# Tuning a minibinder against a DUF6630 domain-containing protein

Target sequence: MQWVMTDAFRQDLKQLVALLTNRPDLQWMNEMIDHYQWNDAEHDEFEPAYPVSDEELIAFRQVEIIGDLLQPEFMLQIDWNEGVDQLEAGIEDLLLSNFGVNRASFPNMRHYDNRTTIADERVLGDFNRELKKQGFNLANIISGDDNVWIIVYPTTAHSQVEQLMSQLGAELA

Starting binder: SRLDELRGQFPVSEQKKYDALVDSAPDDSIESFAEAFEDFKDNFSDRRQRIVQKYINFKEALQ

Predicted structure:
């Protein structure tokens, strides 16, 4: 079964973007979503190690489309081996550019030794806990690669974000 | 306008640099903007460069 990017999928993406930013004019992003076409040539090198079902292939494509469209404006893509300071800088940039937050509070760096990476099981939880005090959630979109995909959004939008992710065929960690 | 489309992607502290980029392009064509961007790109962080390049690639694909 050949998957086609549907009007419903495009609408769900537009709704998701509207939750990831306070910016009022998203017309250019909505145009980008409306004109997006899956290009097999740009994704030729994606080959599962094993035969996959049509459902699994569709899920991989949906996640790739989310990545192509959300980054870098609305999603941080960062290698799991990166230091906590790089995670902080990326989240600070998302909060500033999308929500106008100038002085976000983050976990104290003294909680981590200088070898701690974002792969450490505490790190994303610690960041999410601090962001929740400020009215924001941090979530990780499961990508299947060596990168961690981070979004931030108002805590009040959490249920909507979860529902939209489910409808888009993506999973939050 | 092009000024309105990307300006919000930049923090307030960086919007003057973005405005200078837009003003340096002699017309509204994507070709003029892409040329101007090549002259200005080192004034921006890697993330801002990626944002502008993504926009340029999108507009070129529409032509």

Every structure and binding outcome here comes from computation, and none has been measured.

## Glutamate 5 to proline, phenylalanine 58 to isoleucine

True or false: this mutant would outbind the starting design. False, it is predicted to fall far short. Binder Glu5 in helix 1 rests against target Trp28, and Phe58 in helix 4 against target Glu31, Met32 and His35. The mutant cannot be placed reliably. Proline may distort its helix, or isoleucine may cover too little surface.

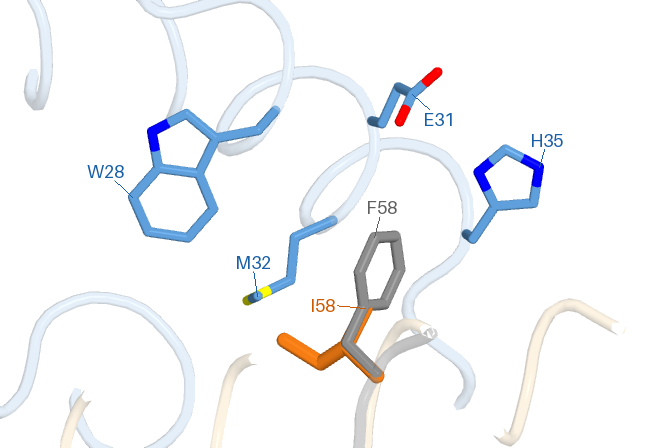
Phenylalanine 58 to isoleucine, overlaid on the earlier pose near target Trp28, Glu31, Met32 and His35, with the old side chain gray, the new one orange and the target blue. In every panel, a dashed line is a polar contact in that particular model; the discussion ignores those that don't recur across predictions.

## Proline 11 to valine, phenylalanine 58 to tyrosine

How does this pair look for binding? Very poor; predicted binding deteriorates sharply, with no dependable pose. The binder's loop residue Pro11 touches target Leu96. Valine could loosen that loop, or tyrosine's hydroxyl could crowd the site around target Met32.

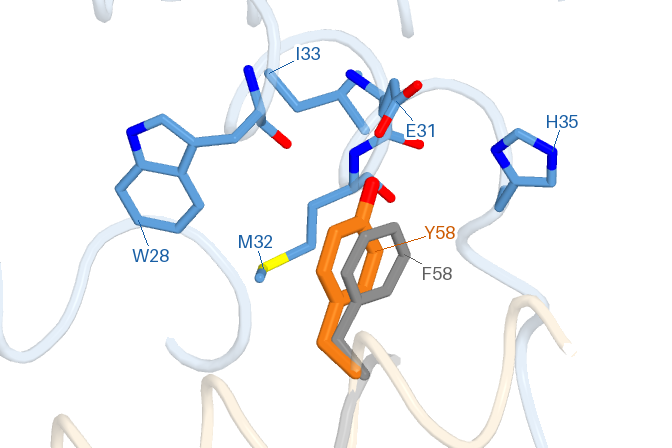
Phenylalanine 58 to tyrosine, overlaid on the earlier pose near target Glu31, Met32 and His35.

## Arginine 47 to asparagine

Is this substitution's effect on affinity positive, negative or null? Positive, by prediction, so it is kept. Arg47, in binder helix 4, forms a salt bridge with target Asp93 and hydrogen bonds to the backbone of target Pro72 and Glu73. Asparagine makes only a hydrogen bond to Asp93, while binder Arg48 gains one to target Ser97. These contacts do not clearly explain the gain.

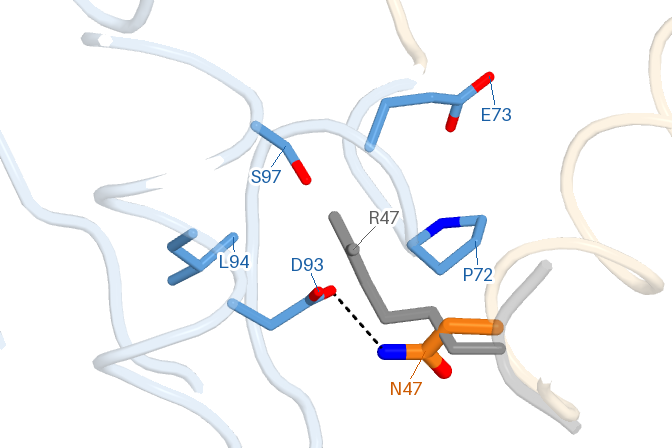
Arginine 47 to asparagine near target Pro72, Glu73, Asp93 and Ser97.

## Asparagine 47 to tyrosine, tyrosine 55 to valine

Should you expect these substitutions to boost binding? No, expect a decline. Binder Asn47 bonds to target Asp93, and Tyr55 in helix 4 lies against target Trp28. The mutant's placement is uncertain, but a bulky ring may fit poorly by Asp93, or valine may fall short of Trp28.

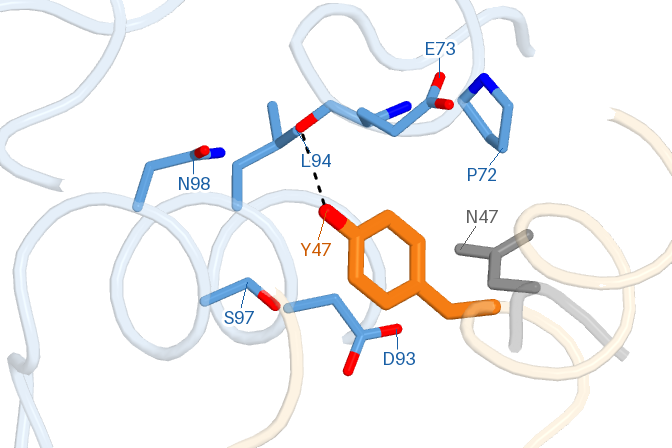
Asparagine 47 to tyrosine near target Pro72, Asp93 and Ser97.

## Leucine 21 to methionine

True or false: this mutant would outperform the best design so far. False, the predictions are about level, so leucine stays. Neither side chain, in binder helix 2, makes lasting contact with the target. Binder Arg48 loses its hydrogen bond to target Ser97, suggesting that bond is dispensable.

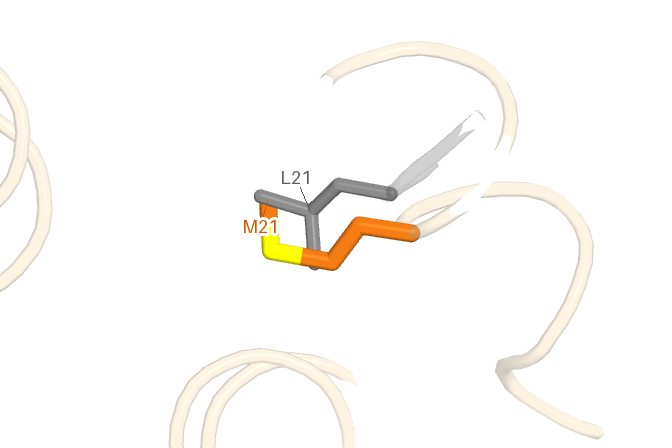
Leucine 21 to methionine, with no target residue close enough to draw.

## Glutamine 15 to leucine, phenylalanine 58 to leucine

How do two new leucines look for binding? Very poor; computed binding drops steeply, and the pose becomes unreliable. Gln15, in binder helix 2, only grazes target Arg23. Losing the well-engaged Phe58 ring seems the likelier cause, since leucine preserves its hydrophobicity without its flat face.

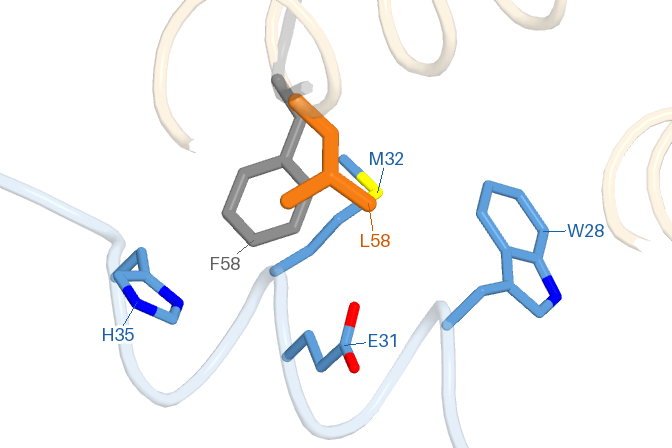
Phenylalanine 58 to leucine near target Trp28, Glu31, Met32 and His35.

## Lysine 54 to arginine

Does keeping the charge here make for a positive, negative or null effect? Negative for predicted affinity. Lys54, in binder helix 4, lies along target Met32, forms a salt bridge with target Glu73, and hydrogen bonds to the backbone of target Leu69 and Gln71. Arginine yields no trustworthy pose. Its broad, flat tip probably fits badly where lysine's compact amine sits.

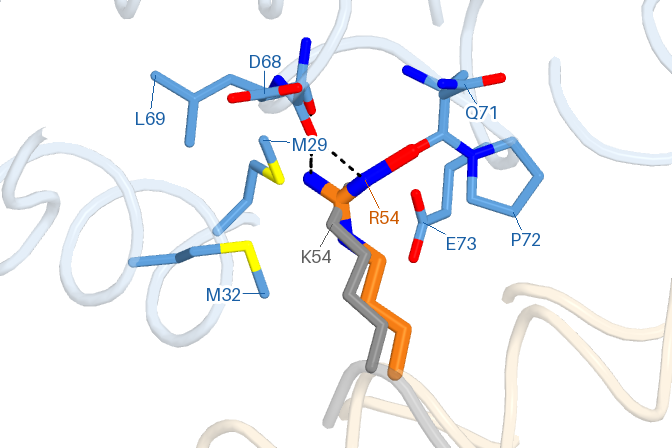
Lysine 54 to arginine near target Met32, Leu69, Gln71 and Glu73.

## Arginine 48 to lysine, phenylalanine 58 to aspartate

Should you expect a boost from this pair? No, expect a steep decline in binding. Arg48, in binder helix 4, bonds to target Asp93 and Ser97, and lysine has less reach. Aspartate replaces a hydrophobic ring with a negative charge near target Glu31. Either could explain why the mutant finds no convincing position.

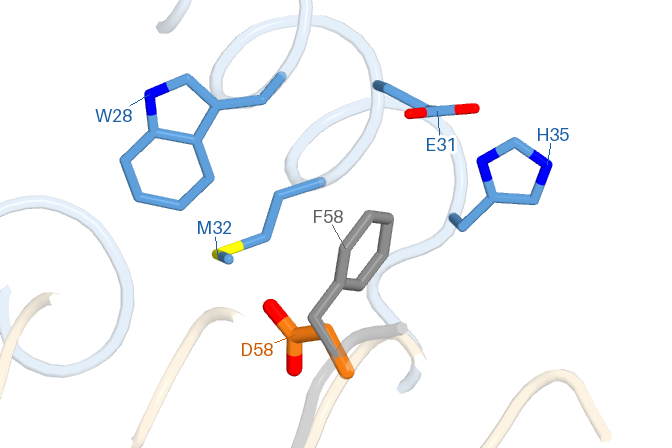
Phenylalanine 58 to aspartate, overlaid on the earlier pose near target Glu31, Met32 and His35.

## Arginine 48 to phenylalanine

True or false: a ring here would beat the best design so far. False, it is predicted to bind far less well, with its placement in doubt. Phenylalanine can supply neither the salt bridge to target Asp93 nor the hydrogen bond to target Ser97, so this polar spot probably needs a polar partner.

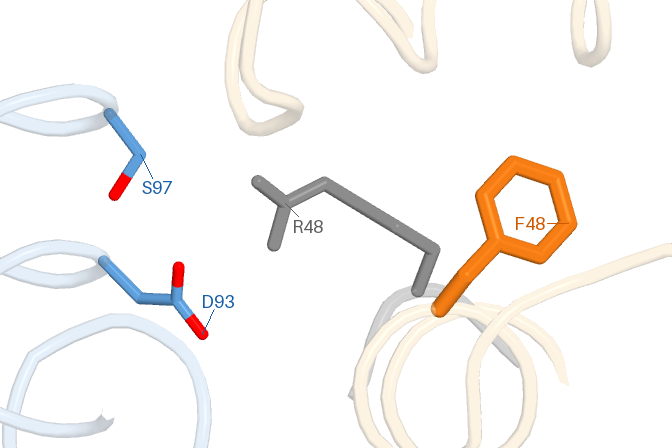
Arginine 48 to phenylalanine near target Asp93 and Ser97.

## Lysine 17 to serine, asparagine 47 to lysine

How does this mutant look for binding? Promising: predicted binding improves, and both substitutions are kept. Position 17, in binder helix 2, has no steady contact before or after. Binder Lys47 replaces asparagine's hydrogen bond to target Asp93 with a salt bridge, rests against Asp93 and target Pro72, and bonds to the Pro72 backbone. That may outweigh the binder's lost contacts with target Leu96 and Ser97, though a contribution from serine cannot be excluded.

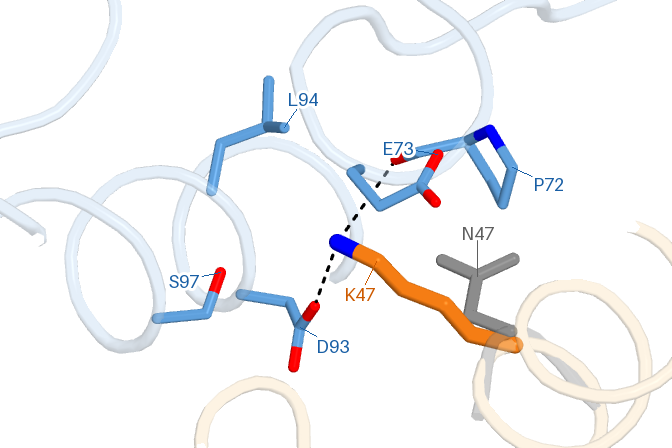
Asparagine 47 to lysine near target Pro72, Glu73 and Asp93.

## Glutamine 9 to methionine, arginine 48 to lysine

Is their effect on modelled affinity positive, negative or null? Negative. Gln9, in binder helix 1, brushes target Arg23 and Glu73; Met9 leans on target Trp28 and makes a backbone hydrogen bond with Arg23. Binder Lys48, however, loses arginine's salt bridge to target Asp93, plausibly costing more than methionine adds.

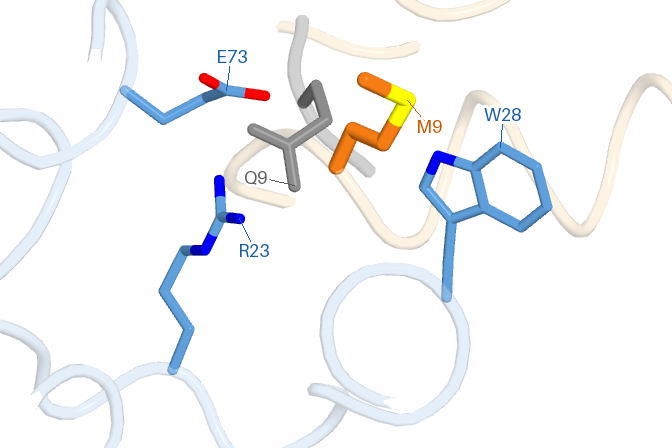
Glutamine 9 to methionine near target Arg23, Trp28 and Glu73, with the old binder overlaid on the new pose.

## Lysine 47 to leucine, arginine 48 to glutamine

Should you expect two neutral side chains to boost binding? No, expect a decline. Binder Leu47 still touches target Pro72 and Asp93 but loses lysine's polar bonds, and Gln48 holds no steady contact. Leaving Asp93 without a positive partner is the likely cost.

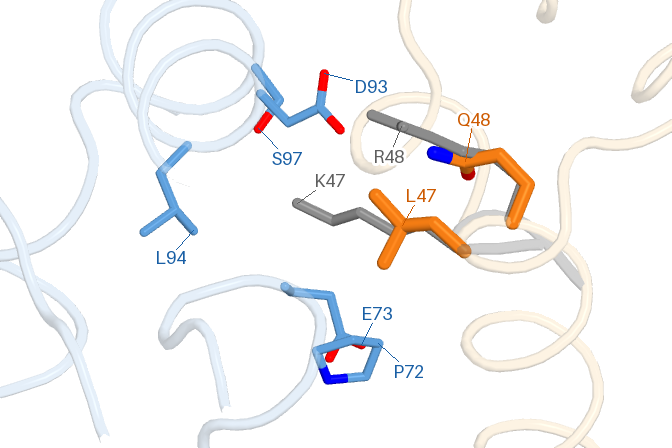
Lysine 47 to leucine and arginine 48 to glutamine near target Pro72, Asp93 and Ser97.

## Arginine 2 to aspartate, valine 12 to alanine

True or false: this mutant would outperform the best design so far. True, and by a wide predicted margin, so both substitutions are kept. Arg2, in binder helix 1, has no lasting contact, whereas Asp2 rests against target Trp28. Binder Glu5 now meets target Asp25 and Leu26, while position 12 in helix 2 stays clear of the target.

Helix 1 may be seating better, helped by aspartate's stabilizing effect at a helix start or by alanine's smaller size. Charge pairing does not explain the gain: binder Asp2 and Glu5 approach the target's acidic Glu31 and Asp25, and binder Lys59 loses its salt bridge to Glu31.

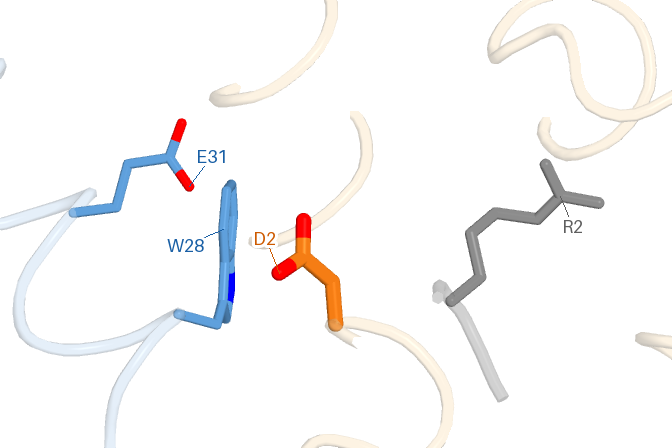
Arginine 2 to aspartate near target Trp28 and Glu31, with the old binder overlaid on the new pose.

## Isoleucine 51 to methionine, lysine 54 to phenylalanine

How does this pair look for binding? Very poor; predicted binding falls heavily, and no reliable pose emerges. Ile51, in binder helix 4, sits against target Pro72 and Glu73, which methionine might fit differently. The stronger suspect is phenylalanine, which cannot form lysine's salt bridge or hydrogen bonds.

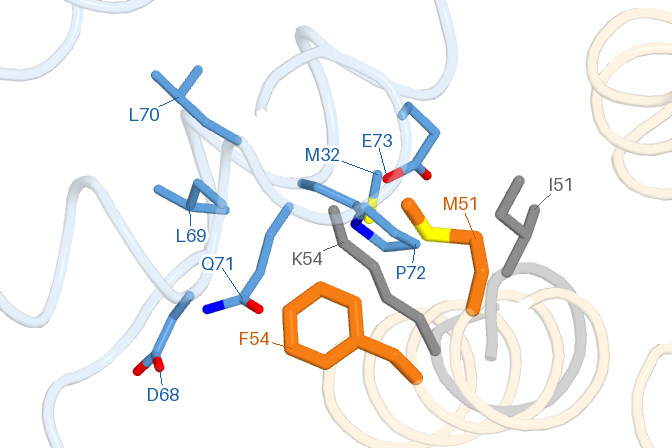
Lysine 54 to phenylalanine and isoleucine 51 to methionine, overlaid on the earlier pose near target Leu69, Gln71, Pro72 and Glu73.

## Aspartate 2 to glutamate, lysine 47 to arginine

Is the effect of these conservative substitutions positive, negative or null? Essentially null for computed affinity, so neither is adopted. Binder Glu2 still touches target Trp28. Arg47 keeps the bonds to target Asp93 and Pro72 and adds hydrogen bonds to target Glu73 and Ser97. Elsewhere, binder Leu6, Gln9 and Phe58 gain contacts with target Trp28, Asn98 and Leu69, respectively. Extra contacts need not improve a prediction.

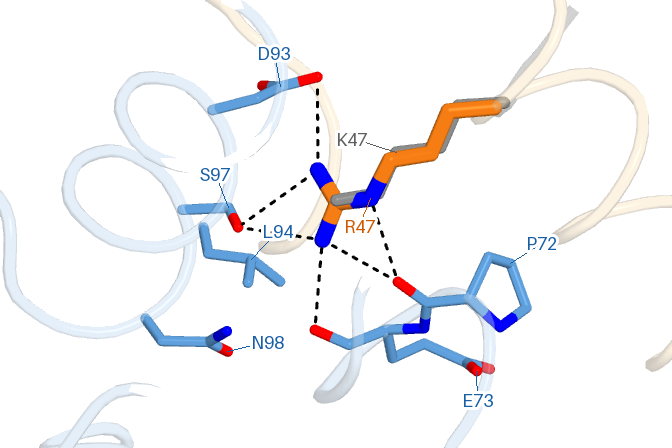
Lysine 47 to arginine near target Pro72, Glu73, Asp93 and Ser97.

## Lysine 54 to arginine, tyrosine 55 to isoleucine

Should you expect this mutant to bind better? No, expect a large decline, with the pose unresolved. Arginine alone already hurt the prediction at this site beside target Glu73. Removing the binder's Tyr55 ring from target Trp28 may deepen the loss.

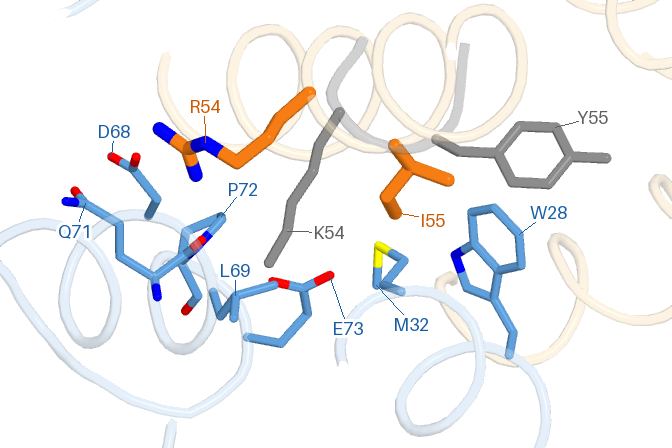
Lysine 54 to arginine and tyrosine 55 to isoleucine, overlaid on the earlier pose near target Trp28, Met32 and Glu73.

## Leucine 6 to lysine, phenylalanine 58 to tryptophan

True or false: this mutant would surpass the best design so far. False, it trails badly in prediction and cannot be placed with confidence. Leu6, in binder helix 1, skims target Trp28, while Phe58 nestles among target Trp28, Met32, His35 and Tyr36. Tryptophan may overfill that space, or lysine may unsettle helix 1.

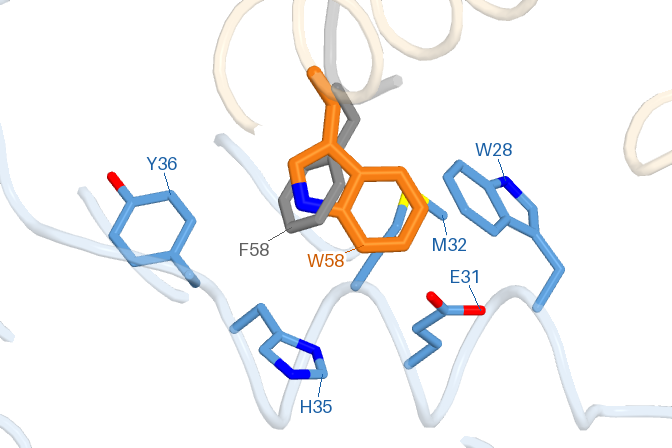
Leucine 6's partner substitution, phenylalanine 58 to tryptophan, overlaid on the earlier pose near target Trp28, Met32, His35 and Tyr36.

## Lysine 54 to tyrosine

How does tyrosine look here? Very poor; predicted binding deteriorates greatly, leaving no credible pose. Its hydroxyl can donate a hydrogen bond, but it offers no positive charge for target Glu73, and its rigid ring is unlikely to follow lysine's path to the backbone of target Leu69 and Gln71.

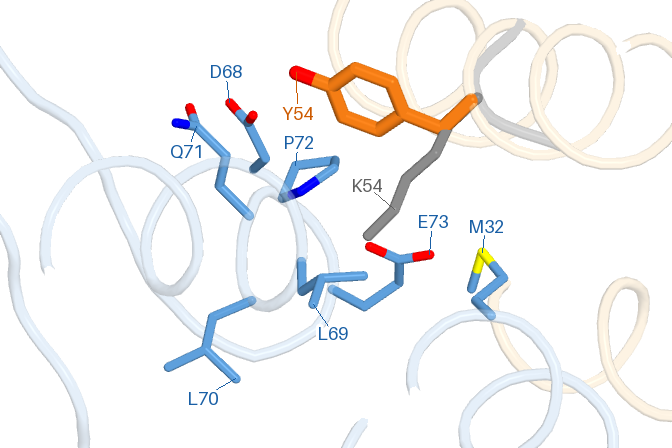
Lysine 54 to tyrosine, overlaid on the earlier pose near target Leu69, Gln71 and Glu73.

## Glutamine 9 to leucine, leucine 62 to lysine

Is the effect on predicted affinity positive, negative or null? Strongly negative. Binder Leu9 keeps glutamine's contact with target Glu73 and adds target Arg23 and Trp28. Position 62, in binder helix 4, trades contact with target His35 for a salt bridge to target Glu31, which Phe58 now also touches. Meanwhile binder Asp2 and Phe58 leave Trp28, and Glu5 loses its hydrogen bond to the target's Met29 backbone. The new contacts may pull the binder out of a better seat.

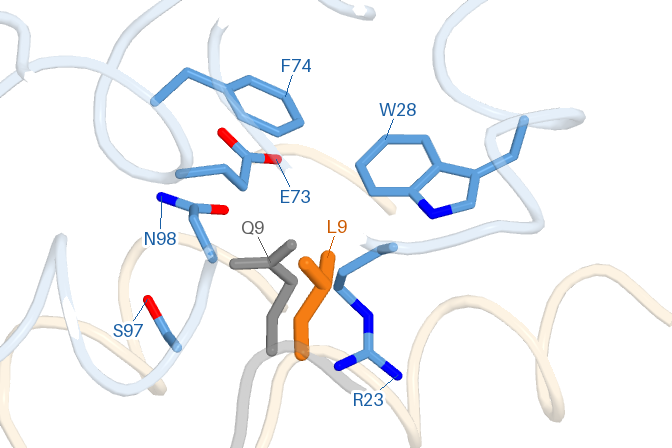
Glutamine 9 to leucine near target Arg23, Trp28 and Glu73.

## The resulting design and what the target favors

The best design overall carries arginine 2 to aspartate, valine 12 to alanine, lysine 17 to serine and arginine 47 to lysine. It is predicted to bind far better than the start, with a confidently modelled interface.

Final binder: SDLDELRGQFPASEQKSYDALVDSAPDDSIESFAEAFEDFKDNFSDKRQRIVQKYINFKEALQ

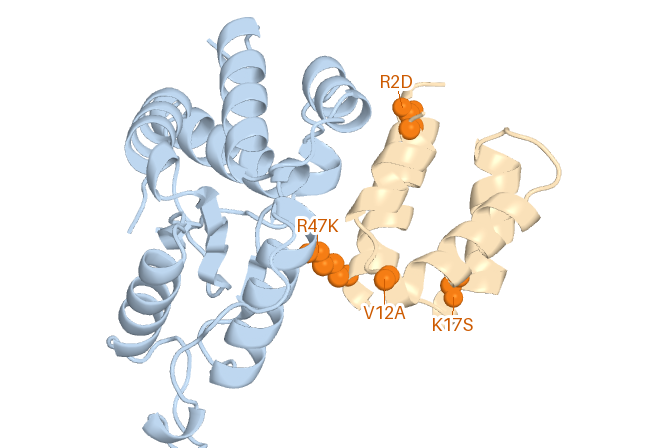
The final complex, with the target pale blue, the binder pale orange and side chains that differ from the start as orange spheres.

The predictions favor a binder anchored by helix 4. They prefer lysine at 54, reaching target Glu73 and the nearby backbone, and arginine at 48, facing target Asp93. Position 47 is more tolerant: lysine is the retained choice, though asparagine and arginine also feature in well-performing mutants. Binder Arg50 and Ile51 complete the contact with the target's Gln71 to Glu73 loop.

They also favor binder Phe58 against target Trp28, Met32, His35 and Tyr36, with Tyr55 on Trp28 and Leu62 on His35. Every mutant replacing one of these fares worse, although each carries a second substitution. In helix 1, they favor an acidic residue at 2 beside Trp28, with Glu5 hydrogen bonding to the backbone of target Gln27 to Met29.

The predictions argue against rings at binder positions 48 and 54, swapping lysine and arginine at either, neutralizing 47 and 48 together, and gaining contacts at the expense of those around target Trp28.